# Side-chain swaps in a nanobody against the Yersinia YopE regulator

The starting design is a 120-residue nanobody modelled against the YopE regulator of Yersinia, mainly across the target's strands and neighbouring loops. All structures and binding outcomes here are computed, and none is measured.

Target: MYSFEQAITQLFQQLSLSIPDTIEPVIGVKVGEFACHITEHPVGQILMFTLPSLDNNDEKETLLSHNIFSQDILKPILSWDEVGGHPVLWNRQPLNSLDNNSLYTQLEMLVQGAERLQTSSLISPPRSFS

Starting nanobody: QVQLQESGGGLVQAGGSLRLSCAASGRTSSIDTMAWFRQTPGKEREFVAAINLSSGNALYADSVKGRLTISRGNAKNTVSLQMNVLKPDDTAVYYCAAFAFRDVVSKVYWGQGTQVTVSS

The two are predicted to dock like this:
Amino acid sequence: MYSFEQAITQLFQQLSLSIPDTIEPVIGVKVGEFACHITEHPVGQILMFTLPSLDNNDEKETLLSHNIFSQDILKPILSWDEVGGHPVLWNRQPLNSLDNNSLYTQLEMLVQGAERLQTSSLISPPRSFS
Amino acid sequence: QVQLQESGGGLVQAGGSLRLSCAASGRTSSIDTMAWFRQTPGKEREFVAAINLSSGNALYADSVKGRLTISRGNAKNTVSLQMNVLKPDDTAVYYCAAFAFRDVVSKVYWGQGTQVTVSS
């Protein structure tokens, strides 16, 4: 069974990054323009997330359609809470499944999801109607 | 360097509320995200909530959703954690974290932690 530290070490090797002396309980990795965060949550699972800047006011239906059309377990989920509208892109997998899906793949899927969200955003007009 | 100053911890009865604050100072221009983690003795630090400072977008751990709210404070590079309907299980040291991206891997800065104790 992989530990979080072993999994992060493998990821950094695949990314050709220097392995730090101490693996923090949360890791930040910038991929392109996206700040990605990796932590173990809940215990035994790897959560990756990015908090994309949605510069326009995307409709809930558009955001939900991002979630509806995929059966890939690593496809990032765009989360929305009902109180405040907190759009976050994240994916999660068990540590014990890393032989099937690497953290590199999980991170790649997260970044691809963020790129799609950014390019699919609509630019809102200053006003709807006069 | 980045320094984090936490405040607002203390003793509170179950069902009560606390508001934690964290301010980042120093070389803060590269901070993208701030977060709260918590730790009980003998366990690893556990994710609680994270917020993007530019957009205000936030992610919450499942166990705190609906009860705890992370938000940007009035001052630059300040976040707060509003903690409502507190339970004894919320008893922990709460740590503020800041992610500073100067290159590909962020430097993670931690506060000293503030104790929250929830009595039954």

Numbering runs sequentially along each chain, without an antibody scheme. The binder's CDR3 loop makes backbone hydrogen bonds with target Gly28 and Lys30, while its CDR2 covers target Phe49 and Leu51. In CDR1, Thr33 hydrogen-bonds to target His37, and the framework adds aromatic contacts and a salt bridge. Each candidate is made from, and compared with, the best design so far: the incumbent.

## 1. Positions 33 and 57

Does swapping threonine 33 to isoleucine in CDR1, with asparagine 57 to lysine in CDR2, undermine the incumbent's binding?

Result: Yes, the prediction is far worse, and no reliable pose emerges. Isoleucine lacks the hydroxyl that Thr33 offers target His37. Lysine is long and charged for the spot where Asn57 hydrogen-bonds to the backbone of target Pro52 and Pro87. Either swap could be responsible.

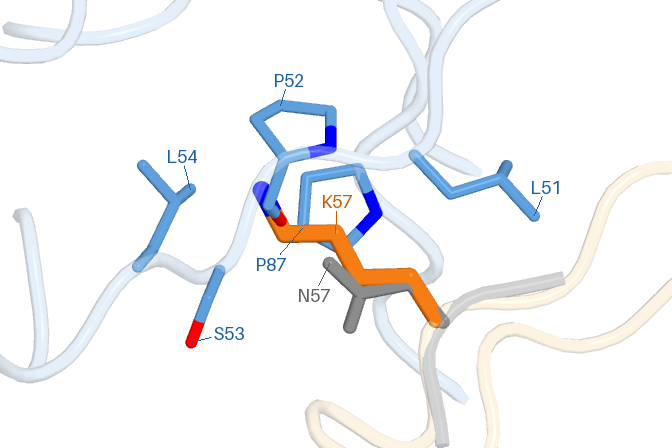
Asparagine 57 to lysine, laid onto the earlier design's pose near target Leu51, Pro52 and Pro87, with the old side chain gray, the new one orange and target residues blue. The close-ups each come from a single predicted structure, whose polar contacts are dashed; the description keeps to bonds found in a majority of the models.

## 2. Positions 51 and 106

What is the verdict on isoleucine 51 to phenylalanine in CDR2, with serine 106 to aspartate in CDR3: tighter, looser or the same?

Result: Much looser, as predicted, and the model cannot place the binder with confidence. Binder Ile51 only grazes target Leu51, so a ring there might disturb the loop itself. Aspartate would put a charge where Ser106 lies close against target Gly28. The two effects cannot be separated.

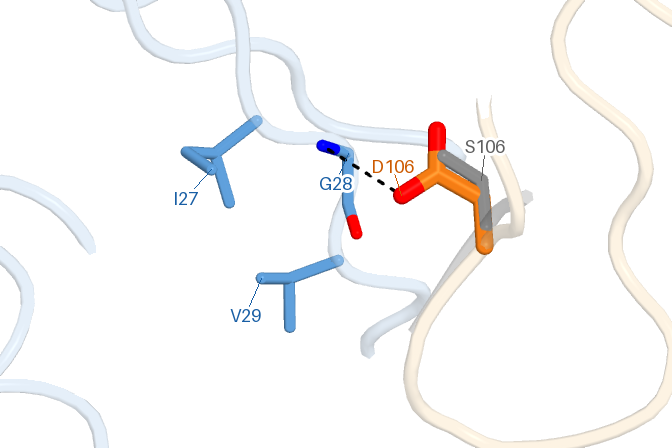
Serine 106 to aspartate, with target Ile27, Gly28 and Val29.

## 3. Positions 33 and 104

Is threonine 33 to valine in CDR1, with valine 104 to serine in CDR3, an upgrade?

Result: No, a large predicted downgrade, again without a dependable pose. Valine keeps threonine's shape but cannot hydrogen-bond to target His37, and serine offers less nonpolar surface to target Leu17. Two failed pairs now remove the hydroxyl at 33, which is suggestive but not conclusive.

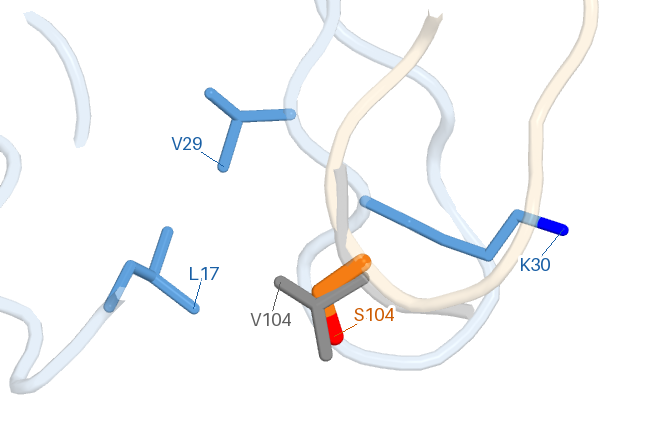
Valine 104 to serine, with target Leu17, Val29 and Lys30.

## 4. Position 99

Does phenylalanine 99 to leucine, in CDR3, improve or worsen binding?

Result: It improves predicted binding, and this candidate becomes the incumbent. Phe99 touches target Val26 and His37, whereas leucine keeps only Val26. Binder Val108 gains target Glu24 and Val26, while binder Phe47 trades target Leu47 and Phe49 for Thr39. The smaller side chain may let the surfaces settle together better.

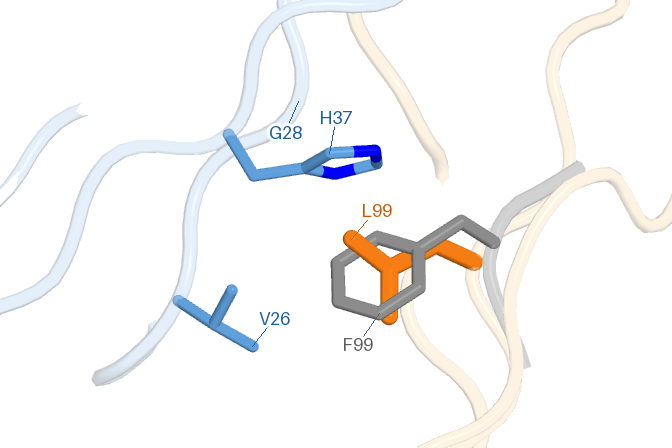
Phenylalanine 99 to leucine, with target Val26, Gly28 and His37.

## 5. Position 106

What happens to binding when CDR3 carries serine 106 to alanine?

Result: Predicted binding improves, so Ala106 joins Leu99 in the incumbent. The side-chain hydrogen bond to target Gly28 disappears, but the backbone bond and close contact remain, and binder Arg45 gains target Pro25. A methyl group may suit this snug spot better than a hydroxyl that must shed water to bind.

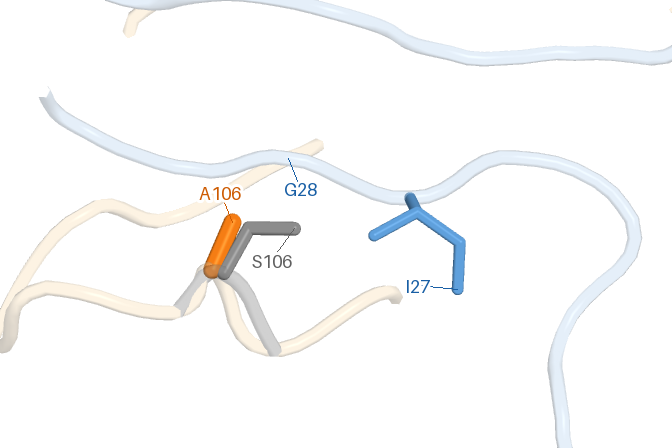
Serine 106 to alanine, with target Ile27 and Gly28.

## 6. Position 108

Is the binder worse than the incumbent after valine 108 to asparagine in CDR3?

Result: No, it is predicted to bind about the same, so the incumbent stays. Valine rests against target Glu24 and Val26, while asparagine hydrogen-bonds to Glu24 and the Val26 backbone. The polar gains may merely offset lost nonpolar contact and a lost bond between binder Asn57 and target His86.

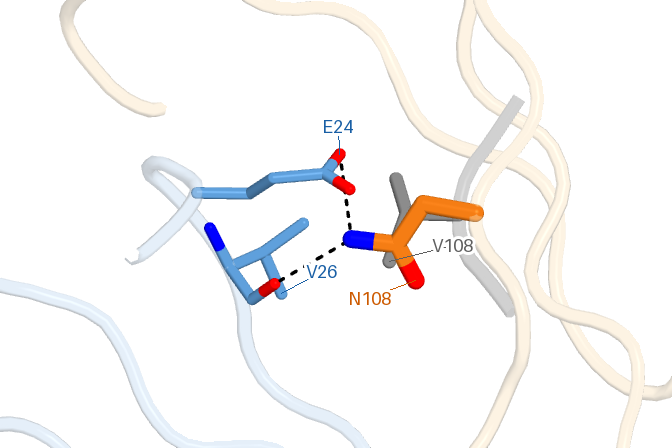
Valine 108 to asparagine, with target Glu24 and Val26.

## 7. Position 104

Does valine 104 to proline, in CDR3, undermine what the incumbent does well?

Result: No, it keeps pace in the prediction without taking over. Contacts with target Leu17 and Ser130 vanish, but the backbone hydrogen bond to target Lys30 survives. Since proline has no backbone NH, that bond presumably uses the binder's carbonyl.

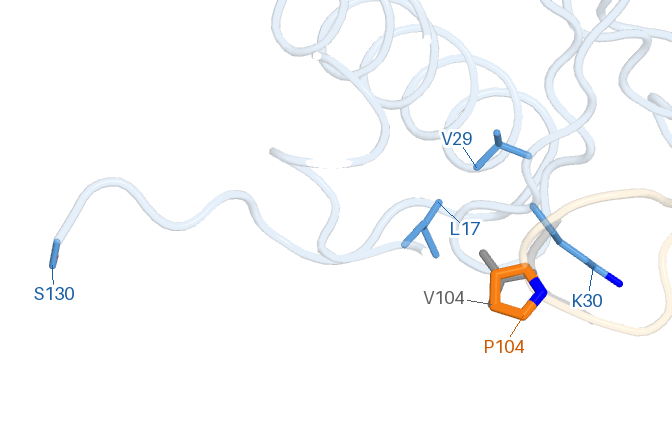
Valine 104 to proline, with target Leu17, Lys30 and Ser130.

## 8. Positions 52 and 106

Is binding tighter, looser or the same with asparagine 52 to aspartate in CDR2 and alanine 106 to valine in CDR3?

Result: Far looser, by prediction. Residue 52 still touches target Leu51, and residue 106 keeps its backbone bond to target Gly28, although binder Arg45 loses target Pro25. These contacts hardly explain the drop. The new charge or crowding by the branched valine could be the cause.

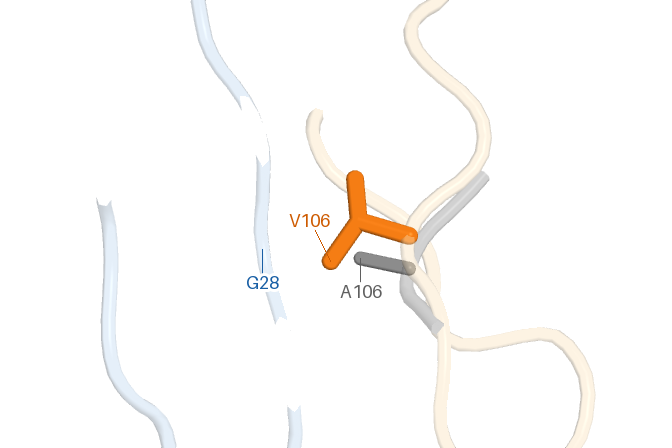
Alanine 106 to valine, with target Gly28.

## 9. Position 104

Is valine 104 to alanine, in CDR3, an upgrade?

Result: No, more of a predicted sidegrade, and valine stays. Like proline, alanine gives up target Leu17 and Ser130 while holding the backbone bond to Lys30. The main chain appears to matter more than the side chain here.

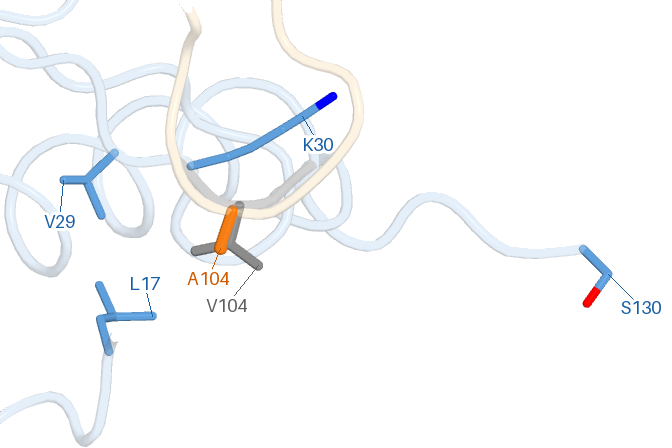
Valine 104 to alanine, with target Leu17, Lys30 and Ser130.

## 10. Positions 32 and 57

Does aspartate 32 to glutamate in CDR1, with asparagine 57 to serine in CDR2, help or hurt binding?

Result: The pair is predicted to help, and both swaps enter the incumbent. Asp32 only skims target Ala35 and His37, but the longer glutamate forms a salt bridge with target Lys30. Ser57 drops the hydrogen bonds to target Pro52 and His86, keeping the one to the Pro87 backbone. Binder Asn52 also regains a bond to the target's Leu51 backbone. The salt bridge is a plausible contributor, but neither swap is tested alone.

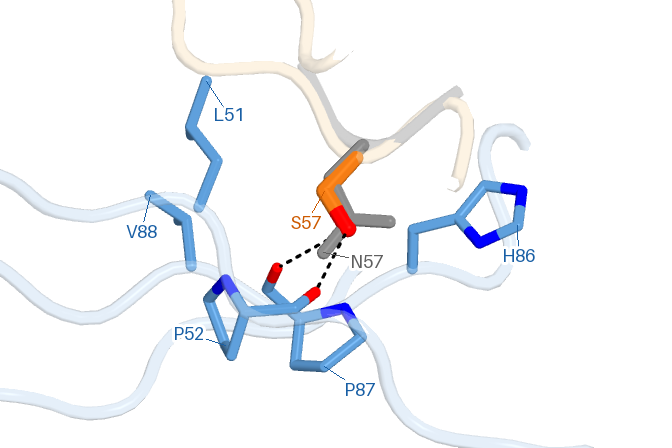
Asparagine 57 to serine, with target Leu51, Pro52, His86 and Pro87.

## 11. Positions 33 and 52

What happens to binding with threonine 33 to serine in CDR1 and asparagine 52 to tryptophan in CDR2?

Result: Computed binding stays level, and neither swap is kept. Serine preserves the hydrogen bond to target His37. Tryptophan gives up the bond to target Leu51 but spreads across His37, Phe49, Thr50, Leu51 and Val88. Binder Ser55 and Ser57 lose some of their contacts, perhaps cancelling the benefit of the wider coverage.

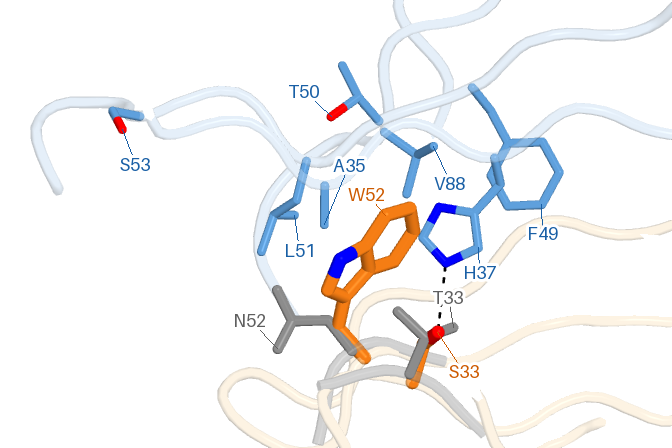
Asparagine 52 to tryptophan and threonine 33 to serine, with target His37, Phe49, Leu51 and Val88.

## 12. Position 52

Does asparagine 52 to aspartate, alone in CDR2, make a worse binder?

Result: No, predicted binding is about the same, and Asn52 stays. Aspartate still touches target Leu51 but cannot donate a hydrogen bond to its backbone. This tolerance points to Val106 as the likelier problem in candidate 8, although the incumbent has since changed.

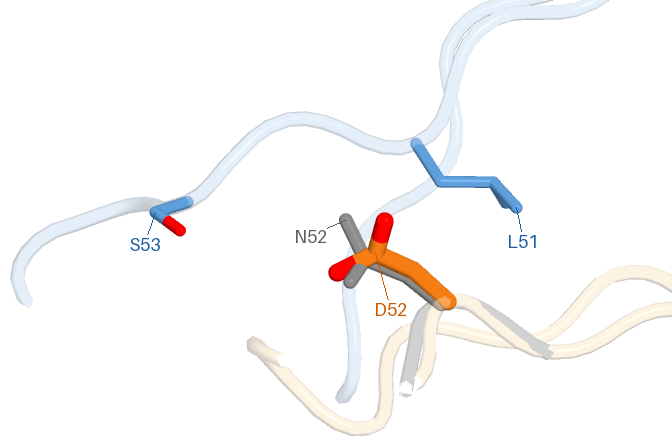
Asparagine 52 to aspartate, with target Leu51 and Ser53.

## 13. Position 59

Does leucine 59 to isoleucine, in CDR2, undermine the incumbent's hold?

Result: No, the modelled binding keeps pace, and the incumbent stands. Isoleucine retains target Phe49 and Val88 and adds Leu51 and Trp90. Either aliphatic side chain seems to suit this nonpolar patch, and touching more residues brings no clear advantage.

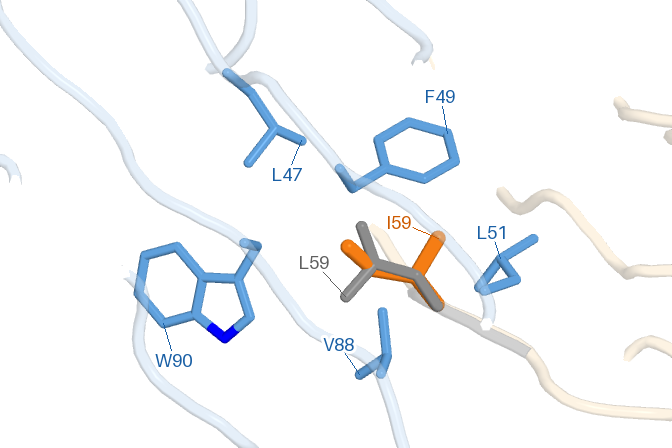
Leucine 59 to isoleucine, with target Phe49, Leu51, Val88 and Trp90.

## 14. Position 33

What is the verdict on threonine 33 to glutamate in CDR1: tighter, looser or the same?

Result: Much looser in the prediction. Glutamate still hydrogen-bonds to target His37, and binder Phe37 loses target Pro25, so the contacts explain little. A long, charged side chain may be costly to bury here. Across the variants, only the small hydroxyl-bearing threonine and serine fare well.

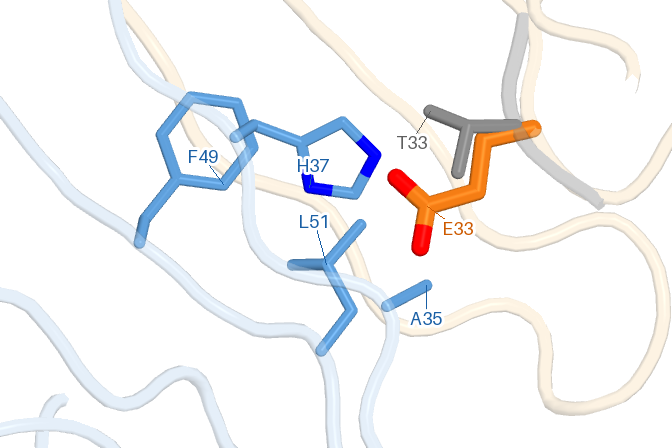
Threonine 33 to glutamate, with target Ala35, His37, Phe49 and Leu51.

## 15. Position 104

Is valine 104 to phenylalanine, in CDR3, an upgrade?

Result: No, the computation makes it a sidegrade, and it is not adopted. The ring keeps target Leu17 and adds Val29 and Lys30, with the backbone bond intact. Extra bulk apparently fits here without contributing much.

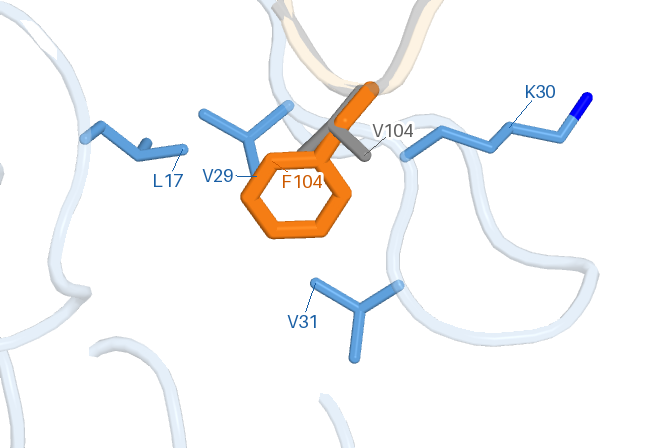
Valine 104 to phenylalanine, with target Leu17, Val29 and Lys30.

## 16. Positions 57 and 104

Does serine 57 to glycine in CDR2, with valine 104 to aspartate in CDR3, improve or worsen binding?

Result: Neither; the pair is predicted to be neutral and is set aside. Glycine loses the bond to target Pro87 and only brushes Leu51 and His86. Aspartate loses target Leu17 but keeps the backbone bond to Lys30. Tolerance of even a charge at 104 makes Val33 the stronger suspect in candidate 3.

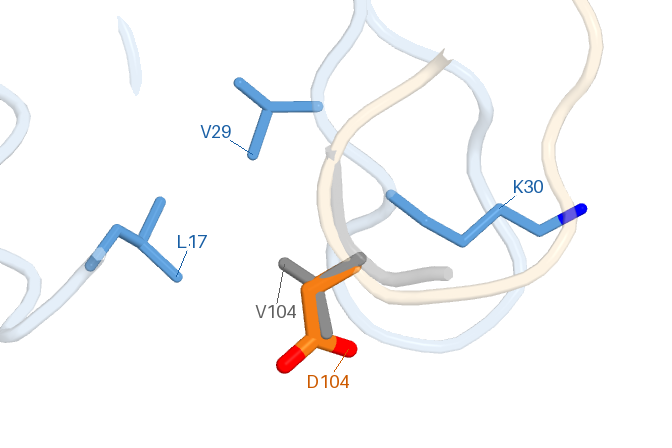
Valine 104 to aspartate, with target Leu17, Val29 and Lys30.

## 17. Position 104

What happens to binding when the present incumbent takes valine 104 to alanine in CDR3?

Result: Predicted binding stays level, so valine remains. Contact with target Leu17 goes and the backbone bond to Lys30 persists, as it did in candidate 9, before Glu32 and Ser57 were present.

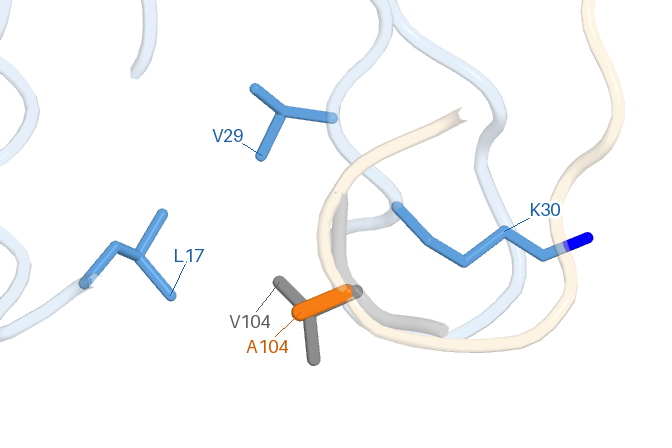
Valine 104 to alanine, with target Leu17, Val29 and Lys30.

## 18. Position 55

Is the binder worse after serine 55 to proline in CDR2?

Result: No, it is expected to bind about as well, and the incumbent holds. Proline keeps the contact with target Ser53 and the backbone hydrogen bond to His86, and also leans against His86. The loop seems to accept the rigid ring without gaining from it.

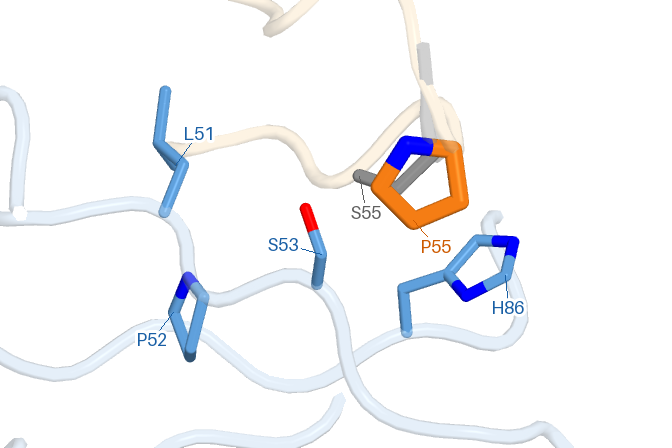
Serine 55 to proline, with target Ser53 and His86.

## What this target wants

The best design is candidate 10, which carries Glu32, Ser57, Leu99 and Ala106. It is predicted to bind far better than the start, with a confidently modelled interface.

Final nanobody: QVQLQESGGGLVQAGGSLRLSCAASGRTSSIETMAWFRQTPGKEREFVAAINLSSGSALYADSVKGRLTISRGNAKNTVSLQMNVLKPDDTAVYYCAALAFRDVVAKVYWGQGTQVTVSS

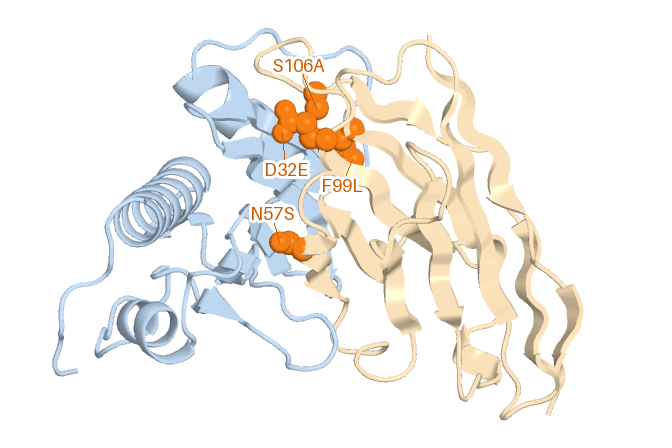
The final complex, with the target pale blue, the binder pale orange and side chains that differ from the start as orange spheres.

The predictions favor a CDR3 that hydrogen-bonds through its backbone to target Gly28 and Lys30. Alanine does best among the residues tried at binder position 106, and leucine beats phenylalanine at 99, beside target Val26. Position 33 favors a small hydroxyl-bearing side chain facing target His37. Glu32, reaching target Lys30, is favored together with Ser57.

The modelled interface also rests on nonpolar contacts: binder Phe47, Ala50 and Leu59 around target Phe49, Phe37 and Trp110 against target Pro25 and Val26, Phe101 along the target's Gly28 strand, and Val105 against target Phe12 and Leu17. Binder Asp62 pairs with target Arg92. Of these, only position 59 is varied, and it also accepts isoleucine.

Position 104 is broadly permissive, and 52, 55 and 108 tolerate some change without predicted gain. The predictions argue against glutamate at 33 and, less certainly because they appear only in pairs, against nonpolar side chains at 33, valine or aspartate at 106, lysine at 57 and phenylalanine at 51.